The target is RNase P component 2 from unclassified Candidatus Hadarchaeia, possibly a single domain of it.

Target sequence: MRRKRRYIAFEFMGEASKREISWAINHVLHARKMEVDKTMLKLVLYDTDSRRGLLRCGHKQVNEVKAAMLSIKKIGGKEASFVILGVSGTVKAAKRKFLAPA

Starting nanobody, numbered sequentially along the chain: EVQLQESGGGLVQAGGSLRLSCAASGRTSDGFDIGWFRQAPGKEREFVAEINWSGRLTYYADSVKGRFTISRDNAKNTVYLQMNSLKPEDTAVYYCAARSDIFGPYDYWGQGTQVTVSS

Here is the predicted structure of the unmutated complex.
């Protein structure tokens, strides 16, 4: 069957831009030598006000990607952490369930 | 498109230092991550170090941590690899490479510069 997508909703605590968050995730996946299909990876959304976003990945790799995100404790020498809010099969569902205001 | 040109390679004794340069031309590189890779004879190309577009974030292979420093000067479109405490196992052709998509492949490669570390 063709590759299926999943969207990991998260909240980020720390000082980093959307692109810097993506950079950190990519490097921790590389360092862990994860067999993650990086063509499926995309930081689809990141709202700097709410500090919440959506990371797309392949459906078989969700747990490994979540573990990688949770392992990040610093970005650029500054404290960082992720909180996983949930996982969805679509952007629309992820926004409704996890990214709606308060 | 971007073109990359490495320089600064040469022969050095173990314990010595070299600084490699990667000059970018054609287009500004301020939207590109730049990495250094190396390939010793008979071995696969391996990652050495990487620096993001702003120069704020760096990443190093374990084998070079504490000895190599990557930096960039975006005004000159140039990335540097300062190599200290060189060892014979650092002998390789060193390549710089660029990518624009953080999760994508390195799309642009230089031709390489030889570094030889004698014991």
């Amino acid at each position: 069957m063709r590759r299926k997508r999943r969207y990991i909703a998260f909240e980020f605590m720390g000082e980093a831009s959307k692109r810097e968050i993506s950079w950190a995730i990519n490097h921790v996946l590389h360092a862990r030598k994860m067999e993650v299909d990086k063509t499926m990876l995309k930081l689809v959304l990141y709202d700097t006000d709410s500090r919440r976003g959506l990371l797309r990945c392949g459906h078989k790799q969700v747990n490994e990607v979540k573990a990688a995100m949770l392992s990040i404790k610093k970005i650029g020498g500054k404290e960082a952490s992720f909180v996983i809010l949930g996982v969805s099969g679509t952007v629309k569902a992820a926004k409704r369930k996890f990214l709606a205001p308060a | 498109e971007v073109q990359l040109q490495e320089s600064g390679g040469g022969l050095v004794q173990a314990g010595g230092s070299l600084r490699l340069s990667c000059a970018a031309s054609g287009r500004t590189s301020d939207g590109f991550d730049i990495g250094w890779f190396r390939q010793a004879p008979g071995k696969e190309r391996e990652f050495v170090a990487e620096i993001n577009w702003s120069g704020r974030l760096t990443y190093y292979a374990d084998s070079v941590k504490g000895r190599f420093t990557i930096s960039r000067d975006n005004a000159k479109n140039t990335v540097y690899l300062q190599m200290n405490s060189l060892k014979p196992e650092d002998t390789a052709v060193y390549y710089c490479a660029a990518r624009s998509d953080i999760f994508g492949p390195y799309d642009y490669w230089g031709q390489g510069t030889q570094v030889t570390v004698s014991s």

All structures and changes in binding described here are computed predictions, unconfirmed by measurement.

## Mutant 1

Problem: If I introduce N52S and S100Y, does predicted binding go down?

Solution: No, it rises sharply, and this mutant becomes the incumbent, the best design so far. In CDR2, S52 still rests against target W23. In CDR3, Y100 keeps the backbone hydrogen bond to target R19. Binder F103 newly reaches target L55, which may help, but neither mutation can be credited alone.

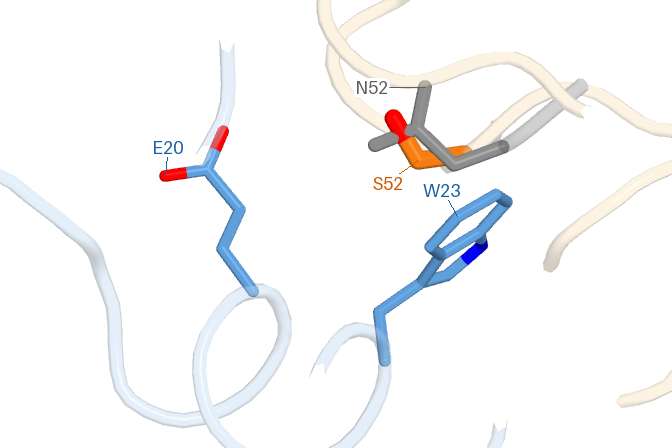
N52S near target E20 and W23, with the old side chain gray, the new one orange and target residues blue. Here and below, any dashes link polar atoms that lie close in one sampled model; a bond that most other predictions lack is treated as absent in the text.

## Mutant 2

Problem: If we introduce F32Y, should we expect the binder to improve?

Solution: No, expect no meaningful change, so the incumbent stays. Either ring at this CDR1 position only grazes target R19, which probably leaves the added hydroxyl little to do.

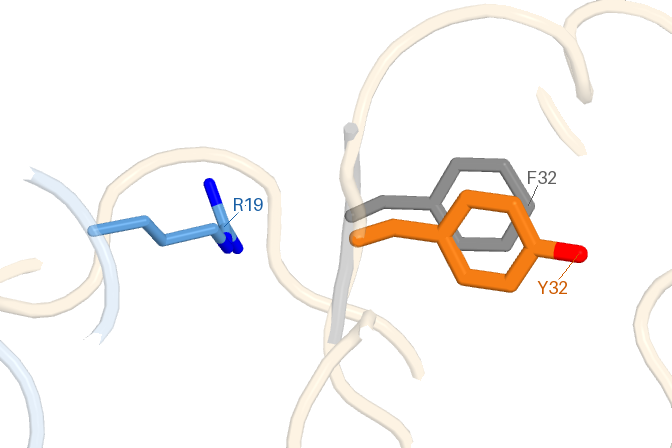
F32Y beside target R19.

## Mutant 3

Problem: Imagine the incumbent with E50W and Y100E. How would its predicted affinity compare?

Solution: It is far lower, and no reliable pose emerges. Binder E50 lies against target W23, where a bulky tryptophan may not fit. The mutant also trades a ring for a charge at 100, so the cause is uncertain.

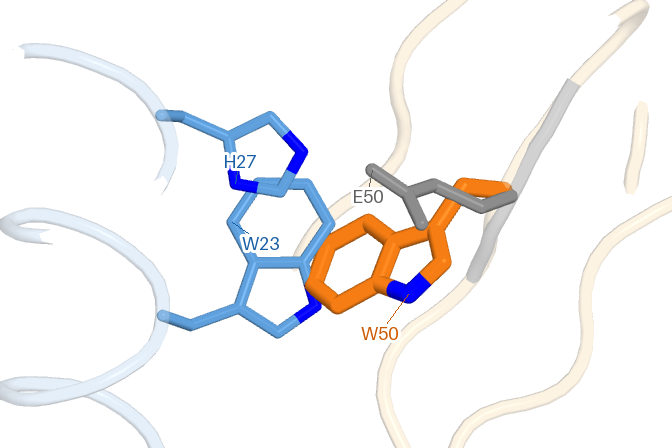
E50W, overlaid on the earlier design's pose, with target W23 and H27.

## Mutant 4

Problem: Is the S54E, Y59Q mutant predicted to bind less well than the incumbent?

Solution: No, it is predicted to bind better and takes over. In CDR2, S54 hydrogen-bonds to target E20, whereas E54 bonds to target S17 and lies against E20 despite their like charges. Q59 gives up the tyrosine's packing on target W23 and H30 but adds a hydrogen bond to H27. Either new bond could contribute.

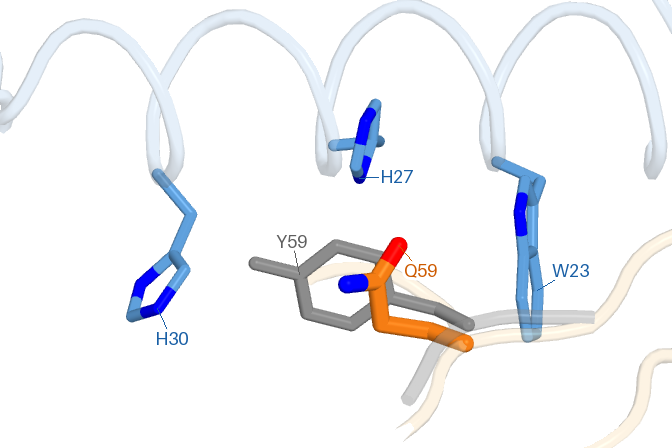
Y59Q with target W23, H27 and H30.

## Mutant 5

Problem: Quick check on F103V: predicted gain, loss or wash?

Solution: A large loss, with no dependable pose. The phenylalanine in CDR3 nestles among target S22, I25, N26, L41, K42 and L55, between helix and strands. Valine is also hydrophobic but probably too short to fill that space.

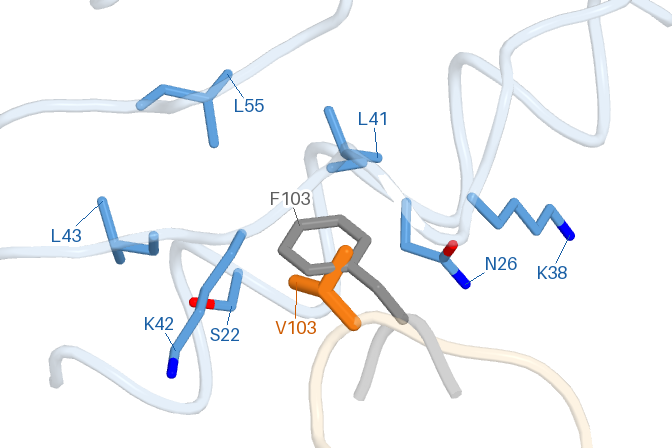
F103V with target S22, N26, L41, K42 and L55.

## Mutant 6

Problem: If I introduce I102V, does predicted binding drop?

Solution: No, it goes up, giving a new incumbent. Valine keeps isoleucine's packing against target R19, S22, W23 and N26 and adds a backbone hydrogen bond to N26. Binder R99 gains one to R19. The smaller side chain may let CDR3 settle closer to the helix.

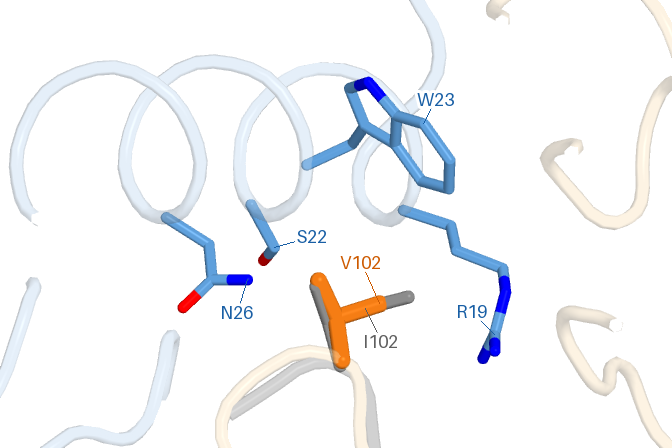
I102V with target R19, S22, W23 and N26.

## Mutant 7

Problem: With D33K and R56M, should we expect improvement?

Solution: No, expect a steep decline, and the pose becomes unreliable. Binder D33 forms a salt bridge with target R19, while binder R56 forms one with target E20 and hydrogen-bonds to the E15 backbone. Lysine would likely repel R19, and methionine cannot replace arginine's charge. Either could be responsible.

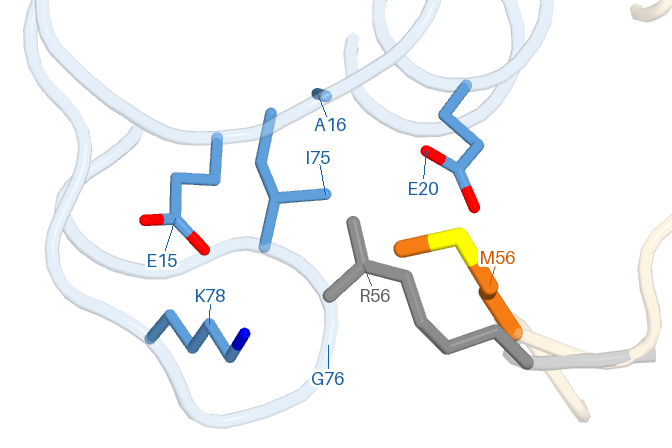
R56M, overlaid on the earlier design's pose, with target E15, E20 and K78.

## Mutant 8

Problem: Imagine a version differing from the incumbent only by S52M and E54R. How would its predicted affinity compare?

Solution: It is lower. M52 extends beyond target W23 to R19 and E20, but R54 loses the bond to target S17 and finds no steady partner, even with acidic E20 nearby. Binder W53 and R99 lose their contacts with R19, perhaps because methionine crowds the site.

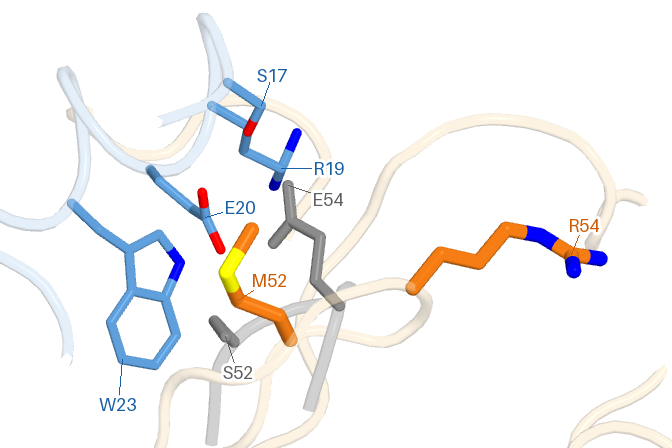
S52M and E54R with target S17, R19, E20 and W23.

## Mutant 9

Problem: Is the L57T mutant expected to bind less well than the incumbent?

Solution: Yes, far less well. Leucine in CDR2 spans target E20, W23 and I75, while the shorter, more polar threonine reaches only W23. The backbone bonds from binder R99 and V102 also disappear, suggesting that leucine helps seat the whole interface.

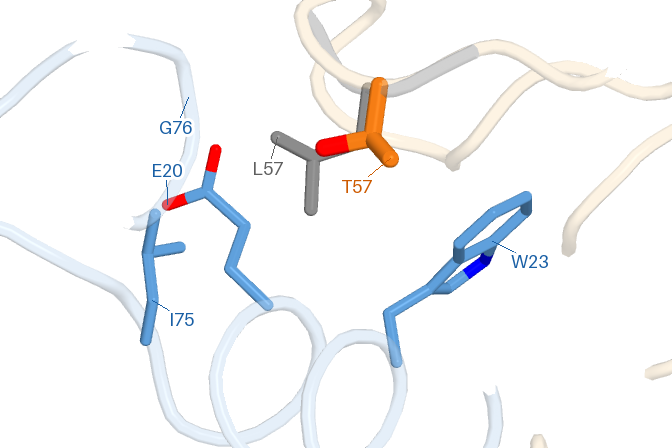
L57T with target E20, W23 and I75.

## Mutant 10

Problem: L57R with F103M: predicted gain, loss or wash?

Solution: A heavy loss, with no trustworthy pose. Arginine brings charge to leucine's place beside target W23 and I75, and flexible methionine replaces the ring that reaches target L41 and L55. Both plausibly disturb hydrophobic packing.

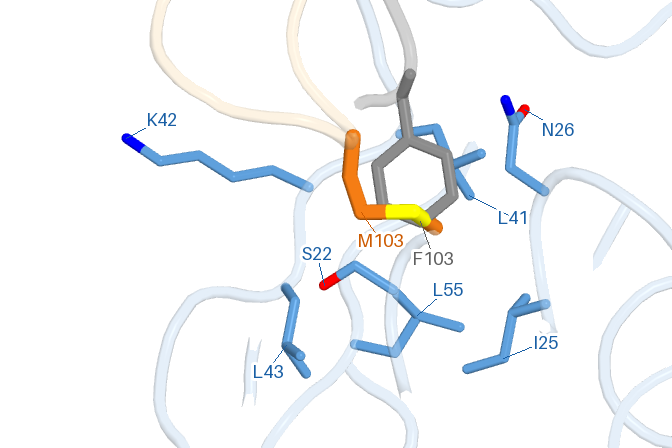
F103M with target S22, I25, N26, L41 and L55.

## Mutant 11

Problem: If I introduce L57T and Y100L, does predicted binding go down?

Solution: Yes, it drops sharply. T57 again misses target E20 and I75, while L100 preserves the backbone bond to target R19. Since L57T alone causes a large predicted loss, this says little about leucine at 100.

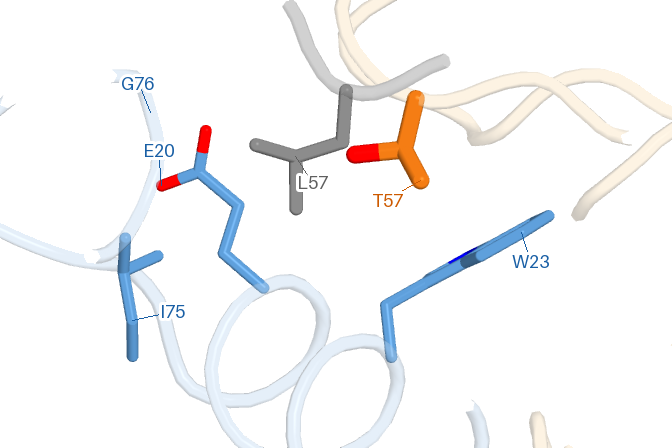
L57T with target E20, W23, I75 and G76.

## Mutant 12

Problem: If we introduce T58S and F103Y, should we expect a better binder?

Solution: No, expect a decline. Binder position 58 only brushes target W23 either way. Y103 gains a hydrogen bond to target S22 but loses touch with I25 and L55, so the hydroxyl may hold the ring away from these hydrophobic partners. T58S cannot be ruled out.

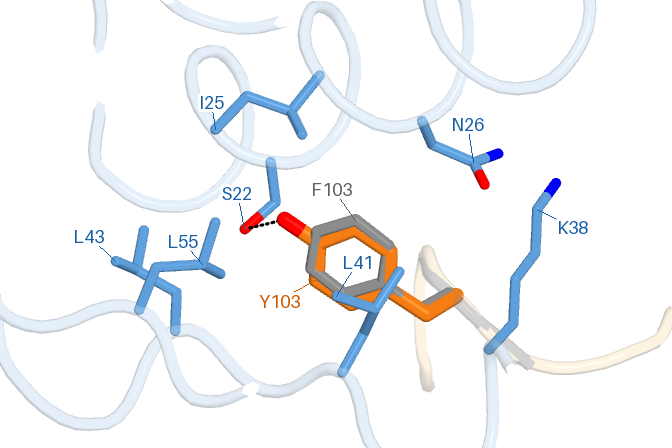
F103Y with target S22, I25, N26, L41 and L55.

## Mutant 13

Problem: Picture the incumbent with I51Y and V102Y. How would its predicted affinity compare?

Solution: It is much lower, and the pose is uncertain. V102 fits against the target helix around S22 and N26, where tyrosine may be too large. I51 hardly meets target W23, but a ring there might disturb the nanobody's own packing.

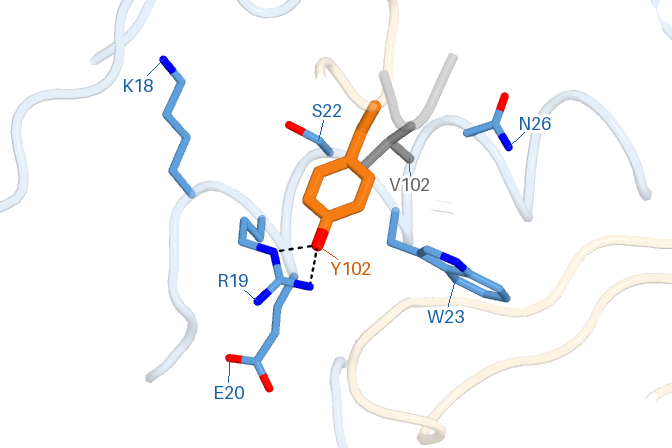
V102Y with target R19, S22, W23 and N26.

## Mutant 14

Problem: Is the E54Q, R99W mutant predicted to bind less well than the incumbent?

Solution: Yes, by a wide margin. Q54 removes the like-charge pairing with target E20 but keeps no stable contact, losing the bond to S17. W99 loses the backbone bond to target R19, and binder V102 loses its bond to N26. The mutations' separate effects are unknown.

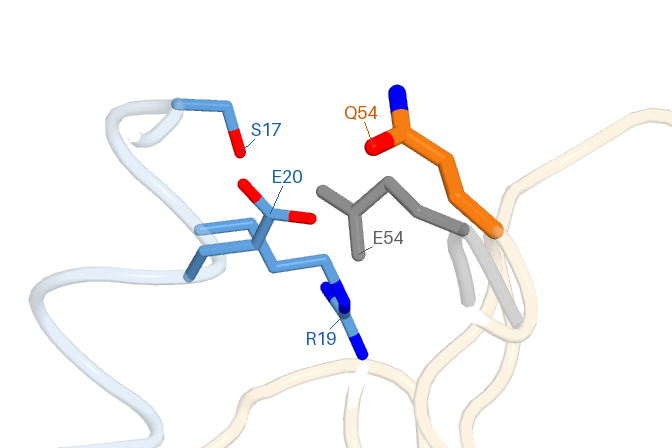
E54Q with target S17, R19 and E20.

## Mutant 15

Problem: Quick check on L57Y with R99I: predicted gain, loss or wash?

Solution: A large loss, without a credible pose. Tyrosine may overfill leucine's place between target W23 and I75. Branched isoleucine could instead distort the CDR3 backbone where R99 bonds to target R19.

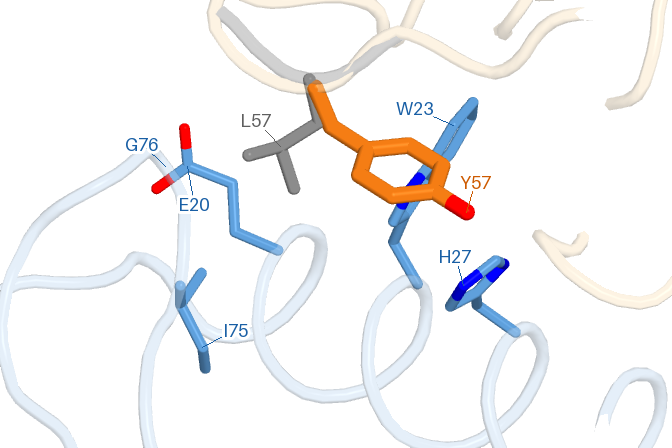
L57Y, overlaid on the earlier design's pose, with target E20, W23 and I75.

## Mutant 16

Problem: If I introduce L57F and Y100E, does predicted binding fall?

Solution: Yes, steeply. F57 keeps leucine's partners and adds target G76, and E100 retains the backbone bond to target R19. These contacts do not explain the decline, although binder R99 and V102 both lose their hold on R19, hinting at a shifted CDR3.

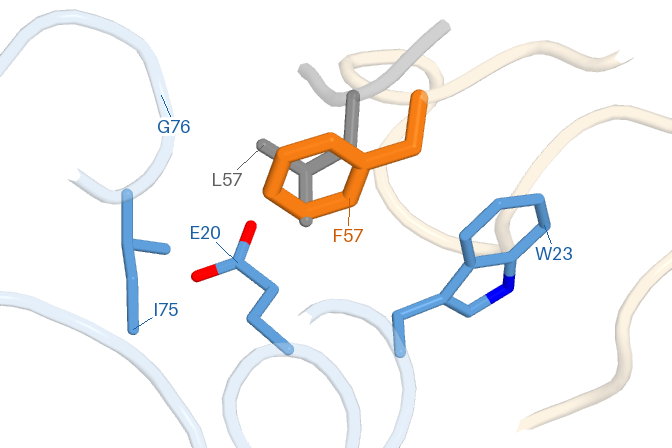
L57F with target E20, W23, I75 and G76.

## Mutant 17

Problem: With R56I and F103H, should we expect the binder to improve?

Solution: No, expect a large decline, with no reliable pose. Isoleucine cannot make arginine's salt bridge to target E20 or its bond to the E15 backbone. Histidine offers a smaller, more polar ring to target I25, L41 and L55. Either change could account for the result.

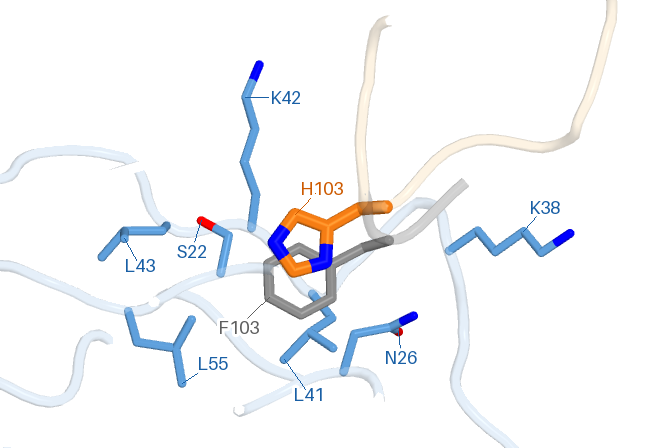
F103H with target S22, N26, L41, K42 and L55.

## What the target wants

The best design overall is mutant 6, which carries N52S, S54E, Y59Q, S100Y and I102V and is predicted to bind far better than the start.

Final sequence: EVQLQESGGGLVQAGGSLRLSCAASGRTSDGFDIGWFRQAPGKEREFVAEISWEGRLTQYADSVKGRFTISRDNAKNTVYLQMNSLKPEDTAVYYCAARYDVFGPYDYWGQGTQVTVSS

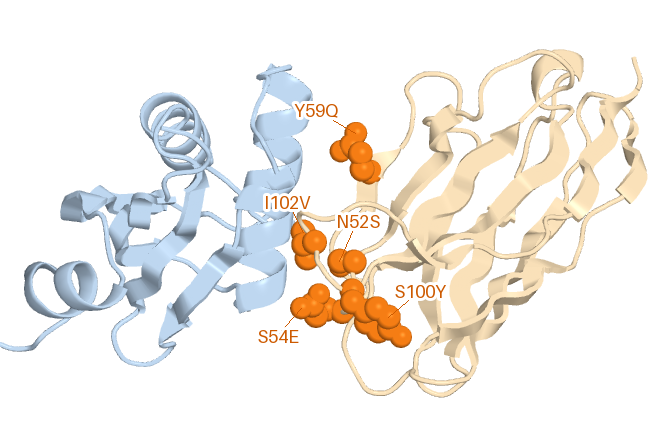
The final complex, with the target pale blue, the binder pale orange and side chains that differ from the start as orange spheres.

The predictions favor a binder that covers the target helix from R19 to H27 with well-fitted hydrophobic side chains. The clearest evidence comes from single mutations: phenylalanine at binder 103 reaching toward target I25, L41 and L55, leucine at 57 spanning target W23 and I75, and compact valine at 102 against the helix.

Around this core, they favor acidic D33 opposite target R19, basic R56 opposite target E20, and hydrogen bonds from E54 to target S17 and from Q59 to target H27. Small S52 sits against target W23, and the backbone at R99 and Y100 holds target R19. These preferences are less certain because the positions changed only in pairs.

The predictions argue against shortening 57 or 103 and, more tentatively, against polar replacements there, extra bulk at 50, 52, 57 or 102, and removing the salt bridges. Added contacts alone do not ensure better predicted binding, especially when CDR3 loses its backbone bonds to the helix.